User: The target is a bacterial DUF86 domain-containing protein.

Target sequence: MEIWQKLTRLEENIKILYEIKEELDILDIRKEWEIRYGLFESIQIVIDISCKVVSKFNLGQPKNYRECIETLITHKILDRVLGEKLVRMVGLRNILINEYCEINTDKLTGFLNNLDDFKKFIEAVKEI

Starting antibody Fv: VH: EVQLVQSGAEVKKPGSSVKVSCKASGGTFRNYFYSWVRQAPGQGLEWMGVIYPLRGVTNYAQKFQGRVTITADESTSTAYMELSSLRSEDTAVYYCARMQPPGNPGSLGTYWGQGTLVTVSS VL: NFMLTQPHSVSESPGKTVTISCTRSSGSIGKLFIQWYQQRPGSAPTTVIYDDDKRPSGVPDRFSGSIDSSSNSASLTISGLKTEDEADYYCQSFLIIRLRVVFGGGTKLTVL

Here is the predicted structure of the unmutated complex.
Amino acid sequence: MEIWQKLTRLEENIKILYEIKEELDILDIRKEWEIRYGLFESIQIVIDISCKVVSKFNLGQPKNYRECIETLITHKILDRVLGEKLVRMVGLRNILINEYCEINTDKLTGFLNNLDDFKKFIEAVKEI
Amino acid sequence: EVQLVQSGAEVKKPGSSVKVSCKASGGTFRNYFYSWVRQAPGQGLEWMGVIYPLRGVTNYAQKFQGRVTITADESTSTAYMELSSLRSEDTAVYYCARMQPPGNPGSLGTYWGQGTLVTVSS
Amino acid sequence: NFMLTQPHSVSESPGKTVTISCTRSSGSIGKLFIQWYQQRPGSAPTTVIYDDDKRPSGVPDRFSGSIDSSSNSASLTISGLKTEDEADYYCQSFLIIRLRVVFGGGTKLTVL
Repeated sequence: MEIWQKLTRLEENIKILYEIKEELDILDIRKEWEIRYGLFESIQIVIDISCKVVSKFNLGQPKNYRECIETLITHKILDRVLGEKLVRMVGLRNILINEYCEINTDKLTGFLNNLDDFKKFIEAVKEI
Repeated sequence: EVQLVQSGAEVKKPGSSVKVSCKASGGTFRNYFYSWVRQAPGQGLEWMGVIYPLRGVTNYAQKFQGRVTITADESTSTAYMELSSLRSEDTAVYYCARMQPPGNPGSLGTYWGQGTLVTVSS
Repeated sequence: NFMLTQPHSVSESPGKTVTISCTRSSGSIGKLFIQWYQQRPGSAPTTVIYDDDKRPSGVPDRFSGSIDSSSNSASLTISGLKTEDEADYYCQSFLIIRLRVVFGGGTKLTVL
């Protein structure tokens, strides 16, 4: 999947997640599934794009997903504040897959307050 | 050790073309960016374009778009710059420069060739 | 698109300190990595600073580079000025994704 296709999907996911955020008072298990998968896929797209840029331009040899994002900070593609927030989202992605019982609905919906970070990532990538 | 060795000086007529070579040693040729930069007598450095052999992509300064062609031959570790439709104002020293992605661990900055004087006169 | 602007010339006495500026016309200087080149008459340029503030092996530590976000500029500082420092100095940035190189106009350093 080309970087443009991944960006389009990320934009669509962000739009859906914003819509869910505006309807939090009507939270049910289906909306919880939408939030969990929407966040997971959005974080995965950030990782995939980050690793692809590092490889495409020979910016380093990251050993894991976190290092792909950190490499973009080092090369000034992402500013440090945004990049560190996105690195923390790699941790959330791992929890969403491996430890579903570790996240309650309040914590999960709290992450909907950070959707602007995905928008900032899209803008940074479009500018490279 | 990194070295960029350029082809020798040339004297050209207006309307002709020139092709300057830049043979690189040290490191894996395709992993670096090769820029061409010229300097007219008494003037500053003027960027002409760059090639990234690993991805096979080039970009040219707008001033030279349509007259410059930058190529690379991986088998000989050589970059080339060809400038067509030469004019007297193209008289300059032409440099090649090897660059790494800025901020890379172990980067040592830019390496420059010795320069190639191209004189365009009738 | 942006320009890097340098003073045309600077001069200073031996033993003193000189600073050469490199100002970005639009966008933040902090998003760039700045290289500095020294060019003596009749010679190819050589790198004195890369990646804002790093010196290649063999470059004296009296050469230093810095970034100033408030003035949106990079600076090359040469302390303990010597007559052999008389040269032209260029700042430069390389935008790797855009495959674009930007040079400053150059600064003639005279050591009186």

Advisor: All structures and binding effects here are computed predictions, not measurements.

User: With each chain numbered sequentially, what does VH Y52F + VH S107N do?

Advisor: Predicted binding is improved, and this becomes the current lead. VH Y52 only grazes the target, whereas phenylalanine, lacking the hydroxyl, rests against target F57 and N58. VH R55 gains hydrogen bonds to target S55, and VL I97 reaches target V53. VH 107 makes no lasting contact either way, so VH Y52F seems the likelier cause, though it is not isolated.

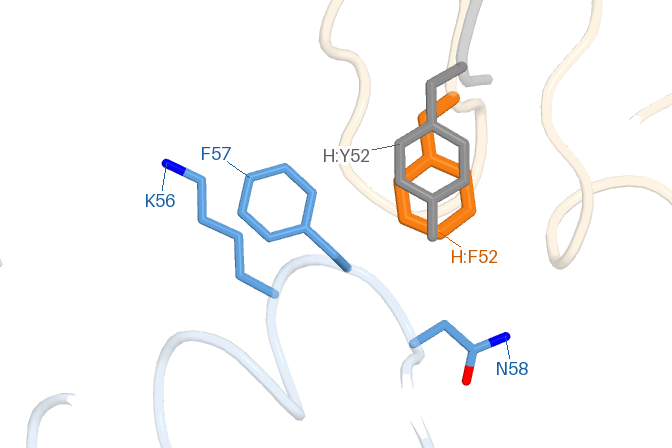
VH Y52F beside target K56, F57 and N58, with the old side chain gray, the new one orange and the target blue. Only one of the repeated predictions is pictured each time, with dashes for its possible hydrogen bonds; only those that persist from model to model count as bonds in the text.

User: What about VH F52I + VH R55Y + VL I97H?

Advisor: It scores far below the current lead, with no reliable bound pose. VH R55's hydrogen bonds to target S55 and K56 may be lost, and polar histidine may suit the hydrophobic target patch around F57 poorly.

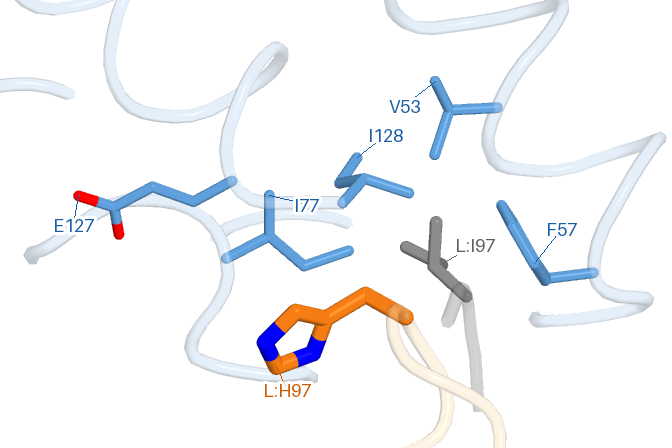
VL I97H among target V53, F57, I77 and I128.

User: And VH P102Y?

Advisor: This comes out behind, and the antibody cannot be placed with confidence. The proline only brushes target H75, so contacts explain little; its rigid ring may shape CDR-H3.

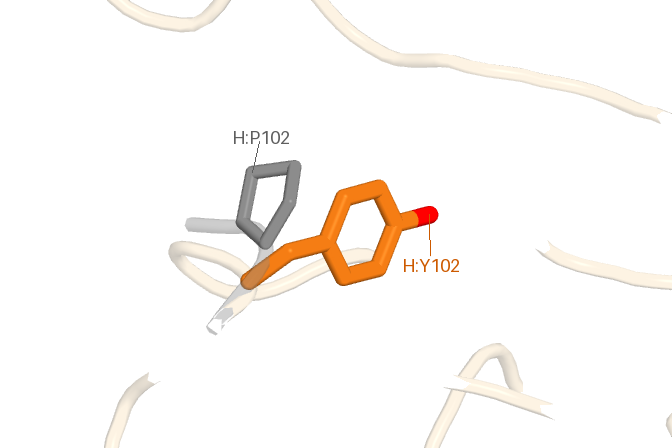
VH P102Y, with no target residue near enough to draw.

User: How does VL F33D + VL D52W fare?

Advisor: Predicted binding is greatly reduced, and no dependable complex emerges. The pair removes a ring lying against target H75 and K76 and the carboxylate that forms a salt bridge with that lysine. Either loss could matter.

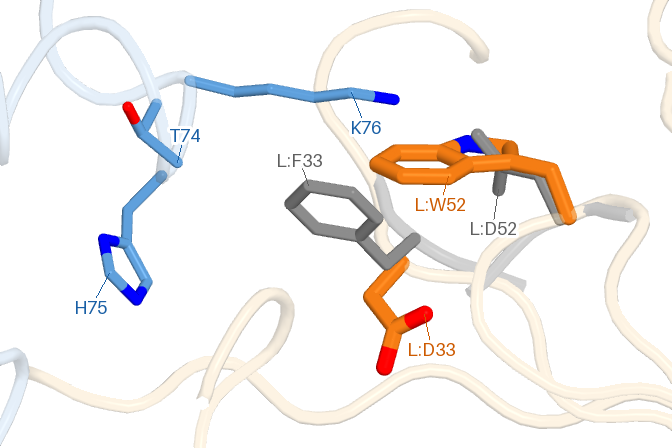
VL F33D + VL D52W overlaid on the earlier pose, near target T74, H75 and K76.

User: What happens with VH R55K + VL L32P + VL I97L?

Advisor: It falls far behind, leaving the pose uncertain. Lysine may not reproduce arginine's hydrogen bonds to target S55, proline could distort the backbone that bonds to target K76, and leucine changes the shape facing target F57. Their effects cannot be separated here.

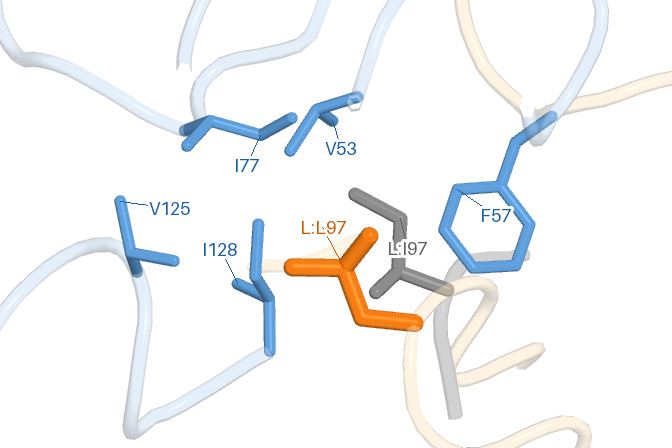
VL I97L among target V53, F57, I77 and I128.

User: And VL G30E + VL F33Y + VL R98K?

Advisor: This scores far below the current lead, without a trustworthy pose. VL R98 hydrogen-bonds to the backbone of target K126 and E127, which lysine may do less well, but the CDR-L1 substitutions near target K76 could also contribute.

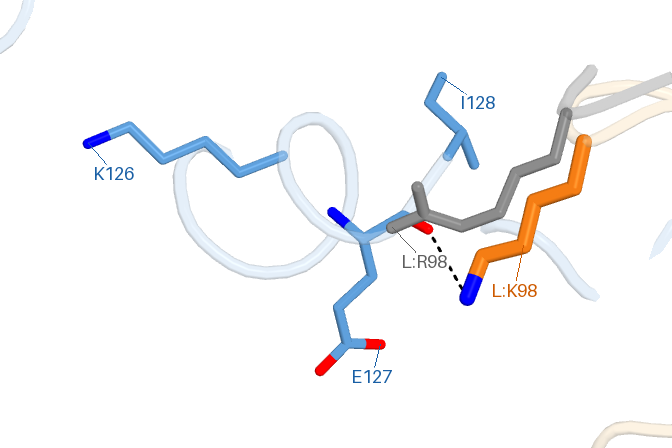
VL R98K beside target K126, E127 and I128.

User: What does VH F33V + VL G30W give?

Advisor: Predicted binding drops sharply, and the pose is unresolved. The original residues only skim target F57 and K76, respectively, so lost contacts hardly explain it. Altered loop shape is a possibility.

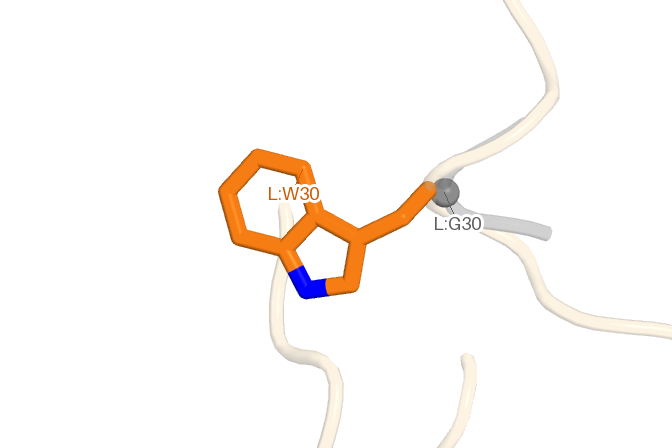
VL G30W, with no target residue within drawing distance.

User: How about VH N104S?

Advisor: It comes out ahead and is carried forward. Asparagine hydrogen-bonds to target N58 and H75 and touches target L59, while serine scarcely reaches the histidine. Elsewhere, VL I96 leaves target L59 and VL R98 loses its bond to target E127, but VH F33, VL L95 and VL I97 gain packing against target F57, I128 and V125, respectively. The smaller side chain may let these hydrophobic surfaces settle together.

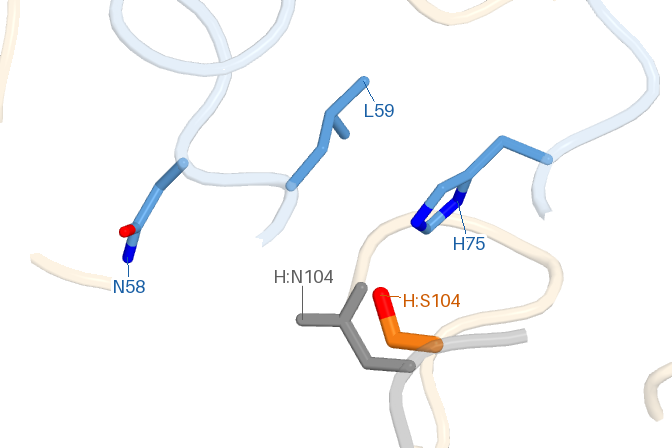
VH N104S near target N58, L59 and H75.

User: And VH F33L + VH P101A + VL G30L?

Advisor: The variant lands far behind, with no convincing pose. It replaces the rings resting on target F57 and L59, plus a flexible glycine, so both packing and loop geometry may suffer.

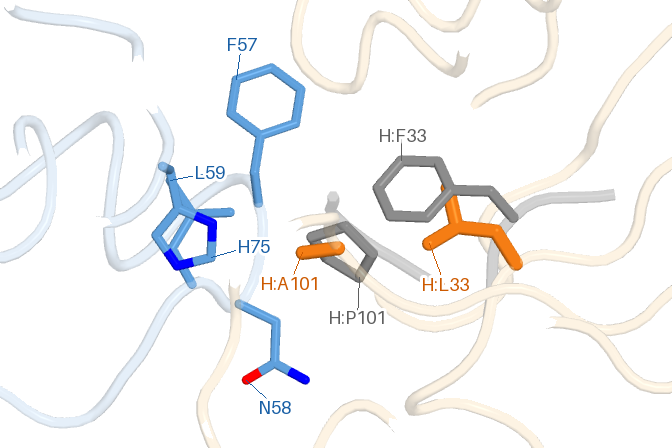
VH P101A + VH F33L near target F57, N58, L59 and H75.

User: What does VL R98K do alone?

Advisor: Predicted binding is reduced. Lysine still touches target I128, but bonds to the backbone of target E127 instead of K126 and I128. Neighboring VL L95 and VL I97 also lose contacts. Since the charge is preserved, arginine's reach and hydrogen-bonding geometry probably matter.

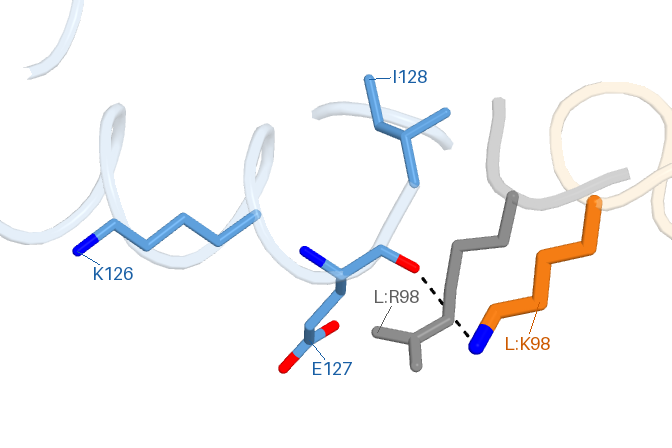
VL R98K next to target K126, E127 and I128.

User: And VH F33Y?

Advisor: It scores below the current lead. Packing against target F57 gives way to a hydrogen bond with its backbone, while VL L95 loses target I128 and VL I97 loses target V53 and V125. The new bond apparently does not repay the lost hydrophobic contact.

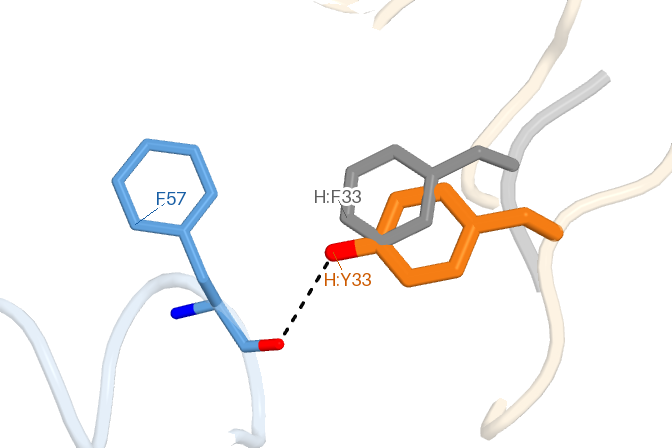
VH F33Y beside target F57.

User: What about VH F52Y + VH G103H + VL F33Q?

Advisor: This trial comes out far behind, and no pose is well supported. It restores the hydroxyl beside target F57, adds bulk near target T74, and removes the ring against target H75 and K76. Any of these could be responsible.

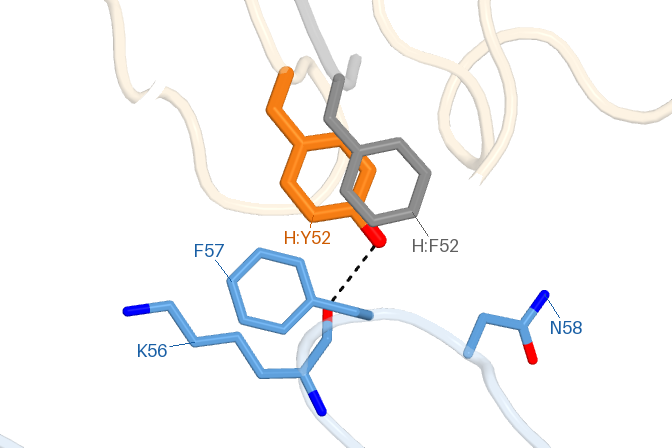
VH F52Y near target K56, F57 and N58.

User: How does VL K31Y + VL F33D compare?

Advisor: Predicted binding is much reduced, without a settled pose. VL K31 makes only glancing contact, so losing the VL F33 ring against target H75 and K76 is the more plausible cause, though unproven.

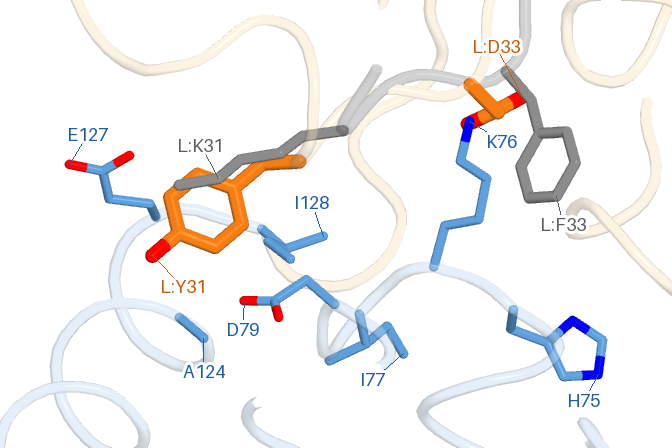
VL K31Y + VL F33D near target H75, K76, E127 and I128.

User: And VL G30E by itself?

Advisor: Predicted binding is essentially unchanged, so the current lead stays. Glutamate, like glycine, only grazes target K76 and forms no salt bridge. VL L95 loses contact with target I128 at little apparent cost.

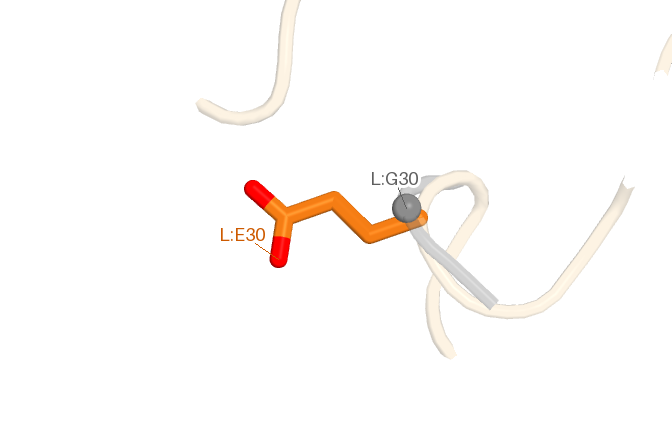
VL G30E, with no target residue close enough to show.

User: What does VH F52L + VH V57I + VL I97L do?

Advisor: It scores above the current lead and replaces it. VH L52 keeps contact with target F57, and VH I57 reaches target K56 and F57, where the shorter valine has no stable contact. The VH N31 backbone gains a hydrogen bond to target N58. VL L97 retains target F57 and I77 but gives up V53, V125 and I128, while VH R55 and VL R98 lose bonds to the target backbone. The added CDR-H2 packing may outweigh these losses, but no substitution can take sole credit.

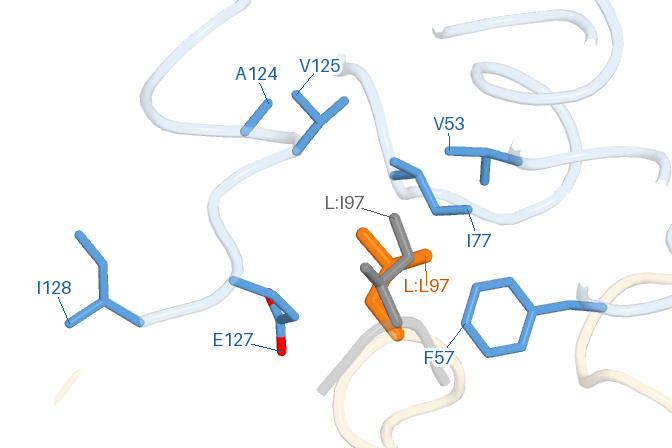
VL I97L among target V53, F57, I77, V125 and I128.

User: And VL L97F + VL R98G?

Advisor: Predicted binding falls steeply, with no reliable placement. Phenylalanine may crowd the space leucine fills against target F57 and I77, while glycine removes the side chain lying along target E127 and may loosen CDR-L3.

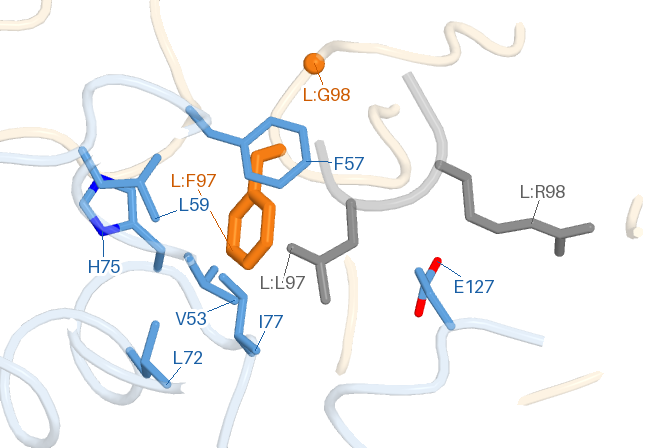
VL L97F + VL R98G overlaid on the earlier pose, near target F57, I77 and E127.

User: What about VH S104L + VL F33Y + VL R98K?

Advisor: It comes out behind in the prediction. VH L104 and VL I96 gain packing against target H75, VL Y33 keeps its ring contacts and bonds to the target T74 backbone, and VL K98 still touches target E127. These contacts do not explain the decline, although VL R98K also scores lower alone.

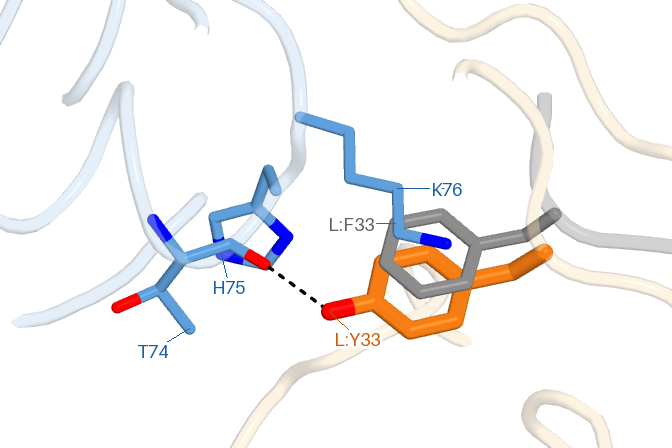
VL F33Y beside target T74, H75 and K76.

User: Which design is best overall?

Advisor: The one carrying VH Y52L + VH V57I + VH N104S + VH S107N + VL I97L. It scores far above the start, with a confidently predicted interface.

Its sequence: VH: EVQLVQSGAEVKKPGSSVKVSCKASGGTFRNYFYSWVRQAPGQGLEWMGVILPLRGITNYAQKFQGRVTITADESTSTAYMELSSLRSEDTAVYYCARMQPPGSPGNLGTYWGQGTLVTVSS VL: NFMLTQPHSVSESPGKTVTISCTRSSGSIGKLFIQWYQQRPGSAPTTVIYDDDKRPSGVPDRFSGSIDSSSNSASLTISGLKTEDEADYYCQSFLILRLRVVFGGGTKLTVL

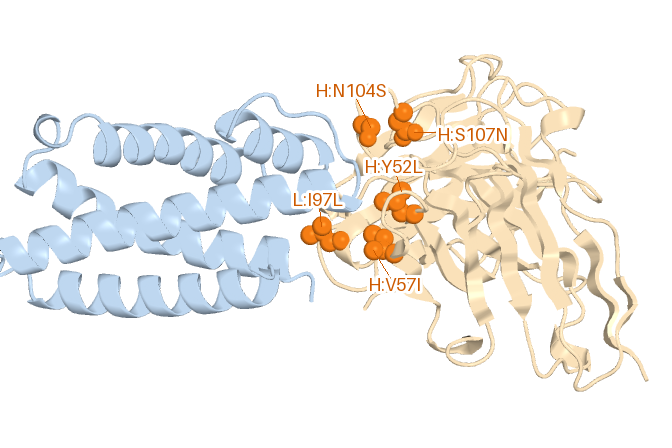
The final complex, with the target pale blue, the binder pale orange and side chains differing from the start as orange spheres.

User: What does this target want from a binder?

Advisor: The predictions favor hydrophobic side chains around target F57, supplied by VH F33, VH L52, VH I57, VL I96, VL L97 and VL L99, with VH P101 against target L59. At target K76, they favor the VL F33 ring, the acidic VL D52 and hydrogen bonds from the CDR-L1 backbone. They also favor arginine at VH 55 and VL 98, facing target S55 and E127, along with proline at VH 102 and a small serine at VH 104.

Single substitutions argue against tyrosine at VH 33 or VH 102 and lysine at VL 98. Replacing VH R55, VL F33 or VL D52 also looks unfavorable, though only combined substitutions support that. Overall, the predictions favor preserving hydrophobic packing over adding hydrogen bonds at its expense.